Mutations in a minibinder designed against a DUF4351 domain-containing protein

The target was a DUF4351 domain-containing protein from Pseudomonadota.

Target sequence, possibly a single domain of the protein: QGIQQGIQQGIQQGIQQGRVEGRHEGEALLLARLLARRFGPLPDWVDQRLAQASDDELNSWGEAMLSAPTLAAVFSERQH

Starting sequence of the 90-residue binder: SRSFYLKFFSIGDFNFLVVVRNGEVTVYVLYDDELYEATVRYDLSDNITVEIEFGDGYRLRVTLRDDEGRRFEANFYIYDRDGRLVIRVD

Predicted starting complex, target first:
Amino acid sequence: QGIQQGIQQGIQQGIQQGRVEGRHEGEALLLARLLARRFGPLPDWVDQRLAQASDDELNSWGEAMLSAPTLAAVFSERQH
Amino acid sequence: SRSFYLKFFSIGDFNFLVVVRNGEVTVYVLYDDELYEATVRYDLSDNITVEIEFGDGYRLRVTLRDDEGRRFEANFYIYDRDGRLVIRVD
Repeated sequence: QGIQQGIQQGIQQGIQQGRVEGRHEGEALLLARLLARRFGPLPDWVDQRLAQASDDELNSWGEAMLSAPTLAAVFSERQH
Repeated sequence: SRSFYLKFFSIGDFNFLVVVRNGEVTVYVLYDDELYEATVRYDLSDNITVEIEFGDGYRLRVTLRDDEGRRFEANFYIYDRDGRLVIRVD
């Protein structure tokens, strides 16, 4: 049926669009939500930092969040 | 072993983070402004499957394969409430 054809087409377009259009913003949003869950409401400087982050920075901060004792430490430990 | 793997994935409205650390696999899903989490402990094996339900009956299945300790290969499958595969990420 048309539903199955639409789903197959959507999967291909979603994969391509996810890798090109929304990957960075979605990843930053997820990290922000995890940080807020662990450390409470995030100050504005965190939002600004996440908006300009590279993929490498997002990955490093994701790793640091797992063990950092404070929000500031997440961003400090990953800058070396 | 001390295998470590961290991968963000975003496709459409789905945002995932998969972390393998200290013998655990944790999957985070952000969908429709809701955050979901599942953690599974594992012994090293060739294949690890983690499933998490989110939203209104969506199910994410993550299959991880340890490539001889060099890196994990991860596959992501999202099924809708009817059990139909709607997204696959290799």

All structures and effects on binding were computed rather than measured, and may be mistaken.

The starting design, which served as the first baseline, was given F9K, R21H and L30V, and the predicted outcome for binding was a large decline. Binder Leu30, in the third strand, had packed against target Leu29, Leu30 and Arg33, and the shorter valine no longer reached Leu29. Lys9 brought a positive charge near target Arg19, while His21 kept the contact that Arg21 had made with target Leu66. Lost packing and charge repulsion may both have contributed, and the mutant was discarded.

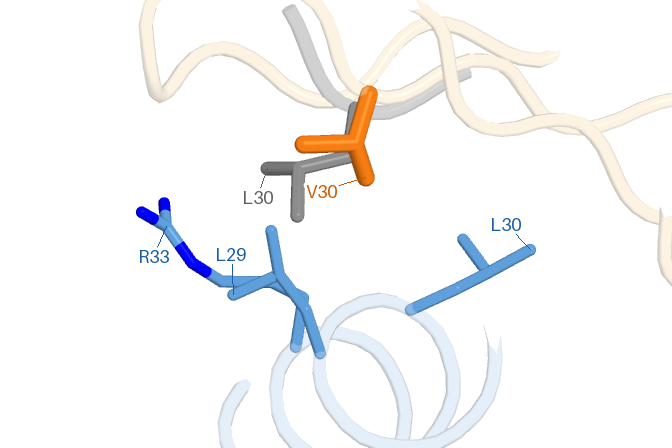
L30V beside target Leu29, Leu30 and Arg33, with the old side chain in gray, the new one in orange and target residues in blue. These views use one predicted model apiece and draw its polar contacts as dashes; the description keeps to bonds found in a majority of the models.

In terms of predicted binding, L6A, N15H and Y58D together improved on the baseline. Ala6, in the first strand, kept only Glu63 of the target residues that leucine had covered, and His15 kept target Gly26 but not Leu30. In a loop, Asp58 reached target Gln8, where tyrosine had made no lasting contact. Binder Phe8 now packed against target Asn59 and Gly62 and formed a backbone hydrogen bond to Asn59. The smaller residue at position 6 may have made room for this, although no mutation was tested alone. All three were carried forward as the new baseline.

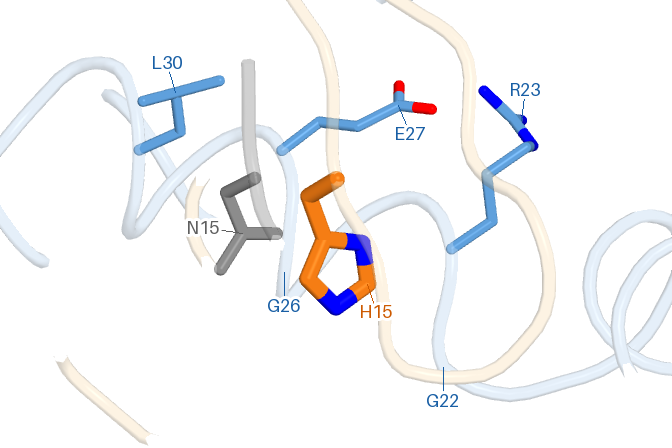
N15H near target Gly22, Arg23, Gly26, Glu27 and Leu30.

Overall, V19M was predicted to be a neutral change. Valine in the second strand had rested on target Leu66, and the longer methionine also reached Met65. Elsewhere, binder Tyr28 gained a hydrogen bond to target Arg37, while binder Phe4 and Phe8 lost contact with target Glu63 and Gly62, respectively. Gains and losses may have offset each other, and Val19 was retained.

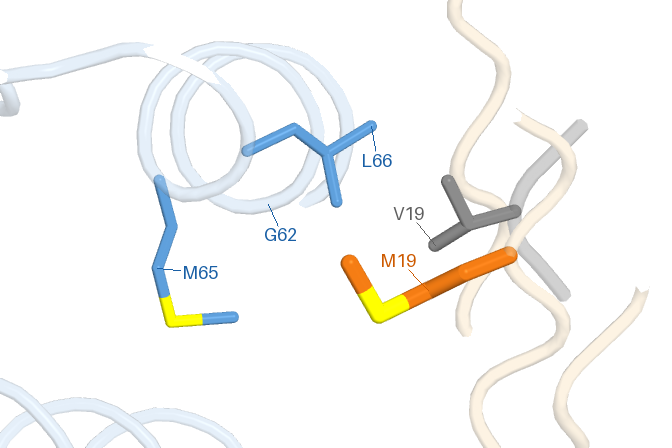
V19M with target Gly62, Met65 and Leu66.

F4E, A6L and D80E were introduced together, with no appreciable change in predicted binding. Glu4 gave up the packing of phenylalanine on target Glu63 and only grazed Leu66. Glu80 kept target Ile3 and Ile7 but lost Gln4. The restored Leu6 covered target Gly62, Glu63 and Leu66, while binder Phe8 lost its packing and backbone hydrogen bond with target Asn59, suggesting that positions 6 and 8 competed for space. The baseline was unchanged.

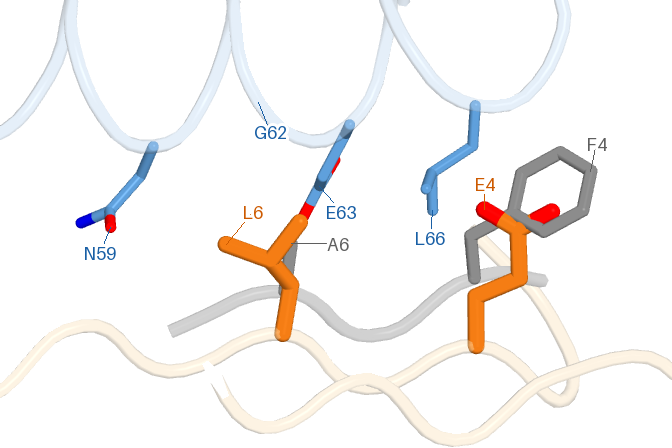
A6L and F4E near target Asn59, Gly62, Glu63 and Leu66.

For modelled binding, F9Y, L30S and D80E were a step backward. Ser30 formed a hydrogen bond to target Arg33 and still touched target Leu30, but lost Leu29, plausibly a poor trade on a leucine-rich surface. Tyr9 lacked the backbone hydrogen bond that Phe9 had made to target Glu27, and binder Ser10 lost its own backbone bond to that residue. Glu80 again lost target Gln4. The decline could not be assigned to one mutation, and none was kept.

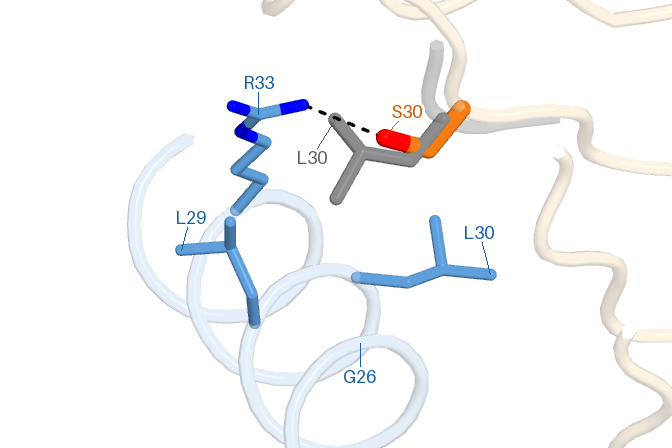
L30S with target Gly26, Leu29, Leu30 and Arg33.

The combination of K7M, F8Y and H15M was a large predicted setback. The mutant could not be placed reliably on the target, so its contacts could not be interpreted. In the baseline, Lys7 had only brushed target Asn59 and His15 had rested on target Gly26, whereas Phe8 had been enclosed by target Glu27, Leu30, Leu31, Leu58, Asn59 and Gly62. That made position 8 a plausible but unproven cause, and the baseline stood.

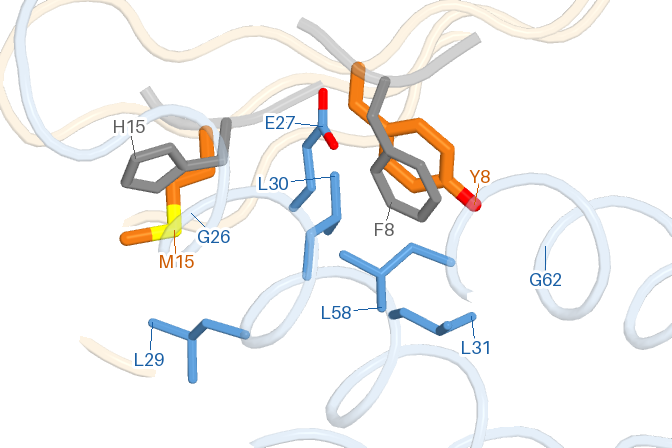
F8Y and H15M with target Gly26, Glu27, Leu29, Leu30, Leu31, Leu58 and Gly62.

The single mutation F8T was made, and predicted binding declined. Threonine kept the backbone hydrogen bond to target Asn59 and added hydrogen bonds to Glu27 and Asn59, but lost the packing against target Leu30, Leu31, Leu58 and Gly62. Polar contacts at the rim apparently could not replace an aromatic ring filling the hydrophobic pocket, and Phe8 was retained.

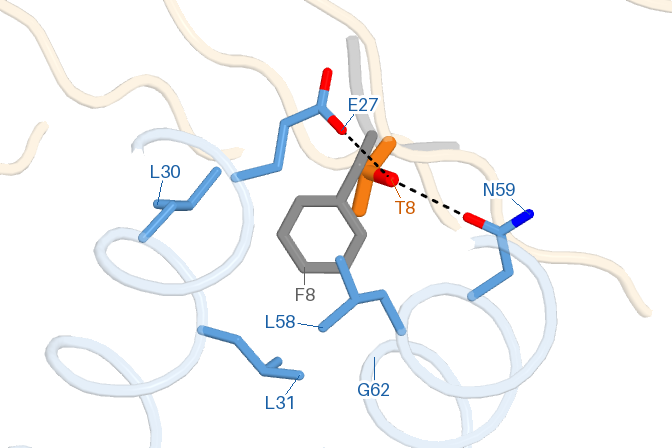
F8T among target Glu27, Leu30, Leu31, Leu58, Asn59 and Gly62.

In terms of expected binding, S10Y fell far behind the baseline. Serine in the first strand had packed on target Arg23 and bonded to Glu27 through both side chain and backbone. Tyrosine lay against target Val20, Glu21 and Arg23, and both hydrogen bonds disappeared. Binder Phe8 also lost target Leu31 and Gly62 and its backbone bond to Asn59. The bulky ring probably shifted the strand and loosened the neighboring anchor, and the mutation was not adopted.

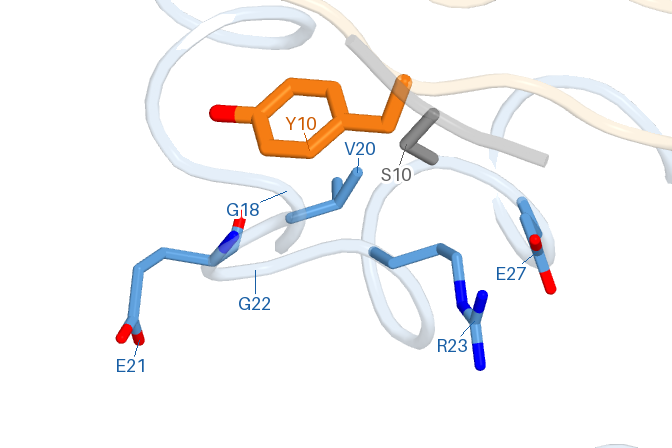
S10Y near target Gly18, Val20, Glu21, Gly22, Arg23 and Glu27.

Taken together, F8I, F14Y and D80S were a predicted setback. Ile8 still packed on target Glu27, Leu30, Leu31 and Leu58, but lost Gly62 and all contact with Asn59. Tyr14 added target Ile11 to its existing contact with Ile7, while Ser80 kept Ile7 but lost Ile3 and Gln4. Isoleucine seemed to fill the pocket less completely than phenylalanine, although the other mutations may have contributed. The baseline was kept.

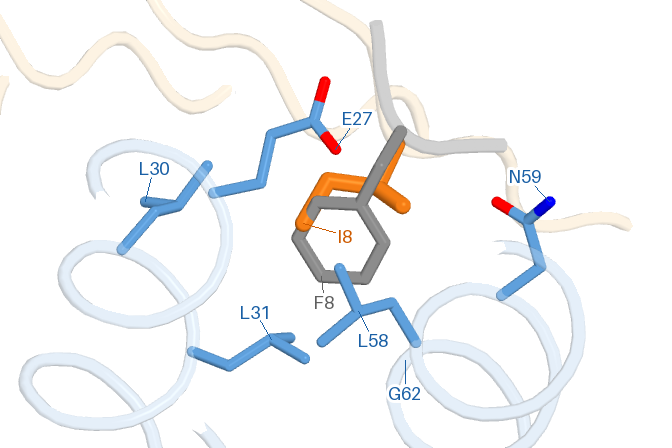
F8I among target Glu27, Leu30, Leu31, Leu58, Asn59 and Gly62.

F54L was introduced in the fifth strand, and computed binding was essentially unchanged. Phenylalanine had packed on target Ile11 and Ile15, and leucine kept only Ile15. This contact with the target's N-terminal helical stretch seemed to matter little, and Phe54 stayed in place.

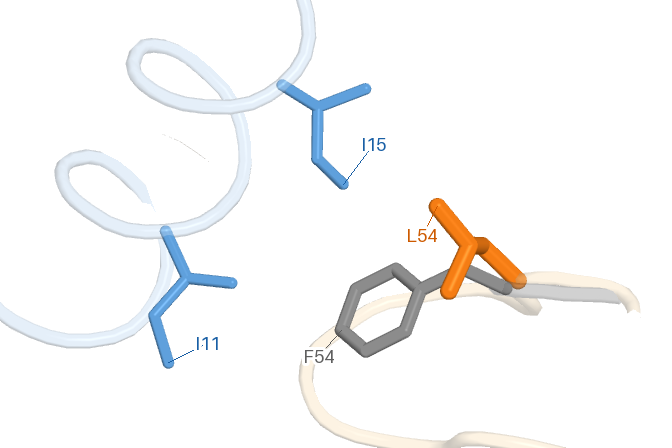
F54L beside target Ile11 and Ile15.

For predicted binding, F4K was an improvement over the baseline. Lysine in this loop packed on target Glu63, as phenylalanine had, and binder Phe54 lost its contact with target Ile11. A positive charge beside the glutamate may have been favorable, but no salt bridge appeared, and the earlier mutant containing Glu4 had been neutral. The contacts thus did not fully explain the gain. F4K was carried forward into the new baseline.

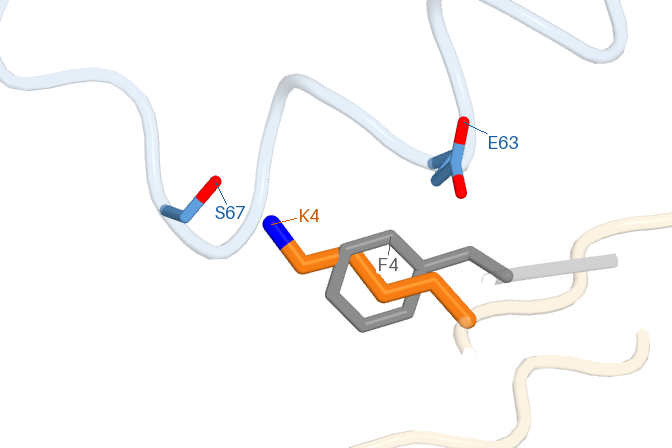
F4K near target Glu63 and Ser67.

The set of I11V, D33N and E68R was neutral in the predictions. Val11 kept the contact with target Ile11 and added Gly10. In a loop, Asn33 preserved the backbone hydrogen bond to target Arg33 and replaced the salt bridge of aspartate with a hydrogen bond, so the charge there appeared dispensable. Position 68 made no persistent contact with either side chain. None of these mutations was carried forward.

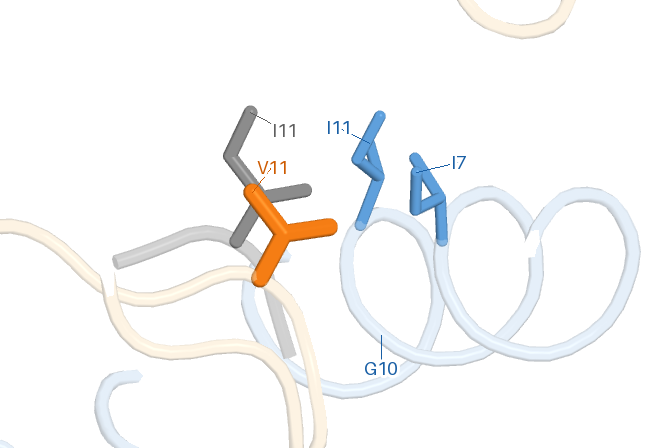
I11V near target Ile7, Gly10 and Ile11.

When F8I, L35I and I78L were combined, the predicted outcome was a decline. Ile8 kept the backbone bond to target Asn59 but no longer packed on target Leu30, Asn59 or Gly62. Ile35, in the fourth strand, added target Leu30 and Arg33 to Leu34, Leu78 only skimmed target Ile11, and binder Lys4 formed a salt bridge with target Glu63. These gains may have been outweighed by poorer filling at position 8, though F8I was not isolated. The baseline was retained.

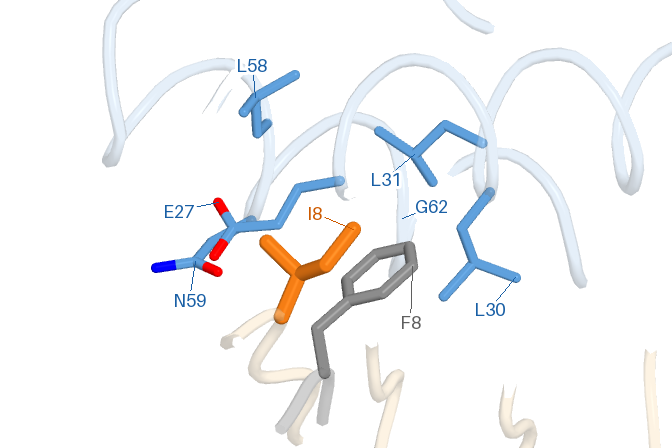
F8I with target Glu27, Leu30, Leu31, Leu58, Asn59 and Gly62.

In terms of modelled binding, K7L, F8Y and D80E were a large step backward. No dependable binding arrangement emerged from which to read new contacts. Lys7 and Asp80 had made only glancing contact with target Asn59 and Ile3, respectively. Suspicion again fell on Tyr8, which this mutant shared with the earlier one that could not be placed, and the baseline remained.

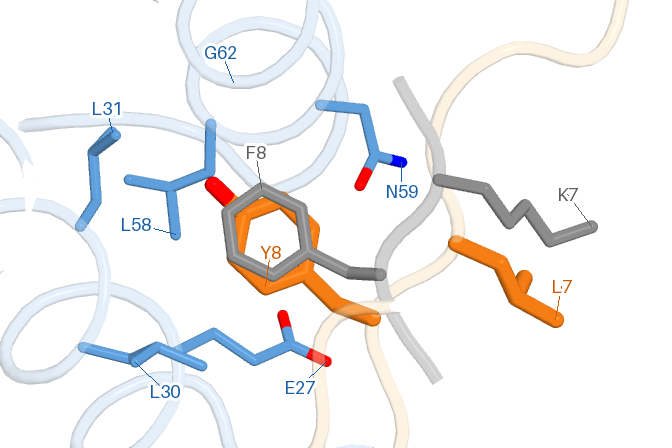
F8Y and K7L near target Glu27, Leu30, Leu31, Leu58, Asn59 and Gly62.

On its own, L30Q was a predicted setback. Glutamine kept the packing on target Leu29 and Leu30, reached Arg33, and formed hydrogen bonds to Arg33 and to the backbone of target Gly26 and Leu30. The added contacts did not account for the decline, but burying a polar amide against leucines may have cost more than the bonds returned. Binder Leu30 was retained.

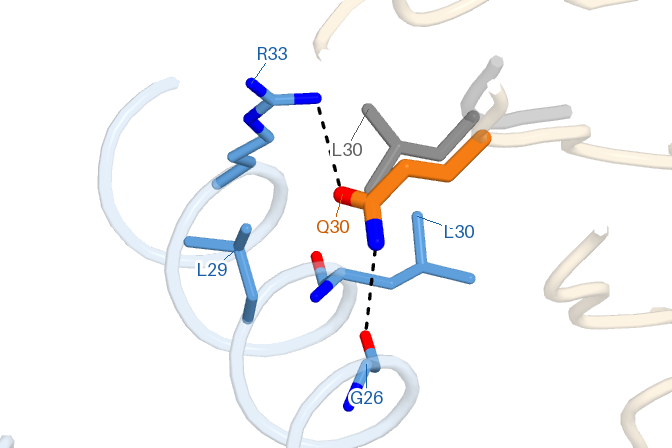
L30Q with target Gly26, Leu29, Leu30 and Arg33.

I11V was made alone, and predicted binding stayed about the same. Binder Ile11, in the first strand, had packed on target Ile11, whereas valine made no lasting contact in this model. The interaction therefore appeared to contribute little, and the baseline was left as it was.

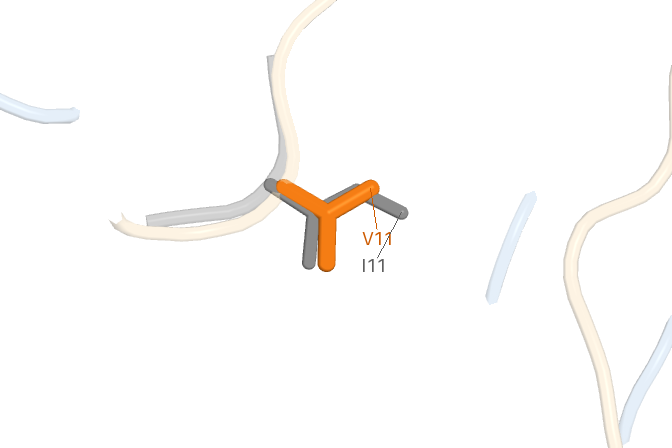
I11V, with the old binder superimposed on the new pose and no target residue near enough to be shown.

For expected binding, A6L, I11V and L17A fell behind the baseline. Leu6 again spread over target Gly62, Glu63 and Leu66, and Val11 touched target Ile11. Leu17, in the second strand, had lightly contacted target Leu30, Leu34, Gly62 and Met65, and alanine lost the last two. Binder Lys4 gained contacts with target Leu66 and Ser67, but binder Arg21 came near the similarly charged target Arg38. Since I11V and A6L had each appeared in neutral mutants, L17A was the likeliest cause, perhaps by leaving a cavity. The mutant was set aside.

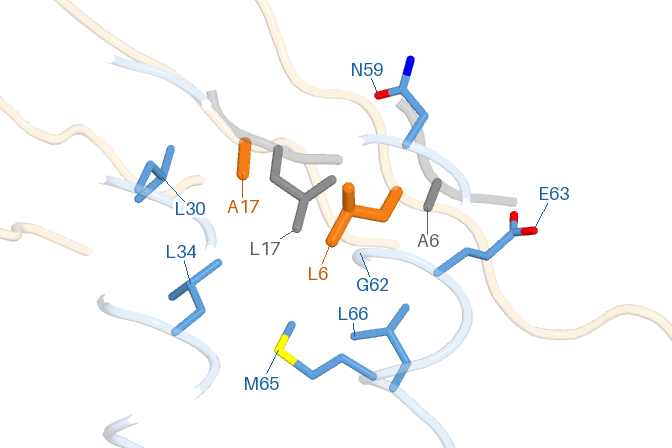
A6L and L17A near target Leu30, Leu34, Asn59, Gly62, Glu63, Met65 and Leu66.

By itself, F8Y was a large predicted setback. Tyrosine packed against the same target residues as phenylalanine, but its backbone hydrogen bond to target Asn59 was lost, as were both bonds from binder Ser10 to target Glu27. The added hydroxyl probably fitted poorly in the pocket and displaced the strand, which could also explain the two earlier mutants containing Tyr8. Phe8 was retained.

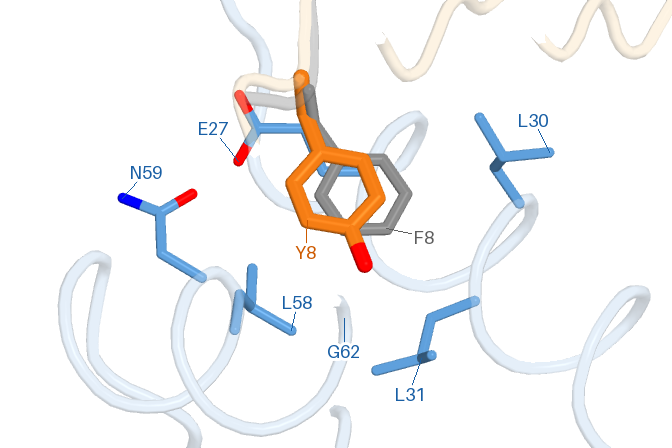
F8Y among target Glu27, Leu30, Leu31, Leu58, Asn59 and Gly62, with the old binder superimposed on the new pose.

The best design carried F4K, L6A, N15H and Y58D. It was predicted to bind far better than the starting design, and its interface was modelled with confidence.

Final binder sequence: SRSKYAKFFSIGDFHFLVVVRNGEVTVYVLYDDELYEATVRYDLSDNITVEIEFGDGDRLRVTLRDDEGRRFEANFYIYDRDGRLVIRVD

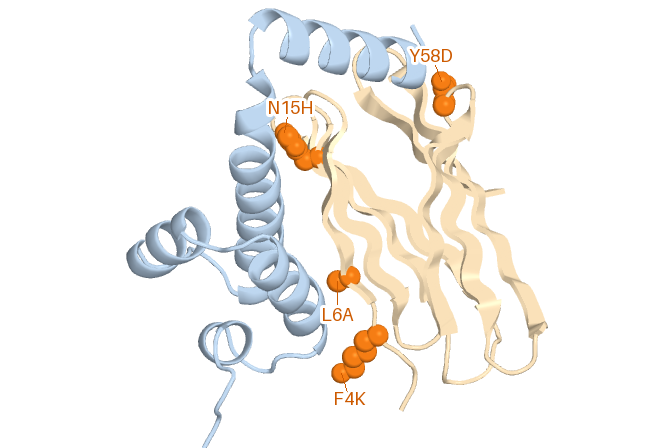
The final complex, with the target in pale blue, the binder in pale orange and side chains that differ from the start as orange spheres.

Above all, the predictions favored phenylalanine at binder position 8, filling the pocket formed by target Glu27, Leu30, Leu31, Leu58, Asn59 and Gly62, with serine at position 10 bonded to target Glu27. They also favored leucine at position 30 against target Leu29 and Leu30, lysine at position 4 beside target Glu63 and, less certainly, leucine at position 17. Ala6, His15 and Asp58 were supported only as a group. In the final model, binder Tyr28 and Leu35 covered target Leu34, Val19 and Arg21 lay on target Leu66, and Asp33 and Glu37 paired with target Arg33 and Arg37, although the need for most of these went untested. Positions 11, 19, 33 and 54 tolerated conservative changes. The predictions disfavored a smaller residue or tyrosine at position 8, a bulky ring at position 10, and polar side chains against the target's leucines, even when these added hydrogen bonds.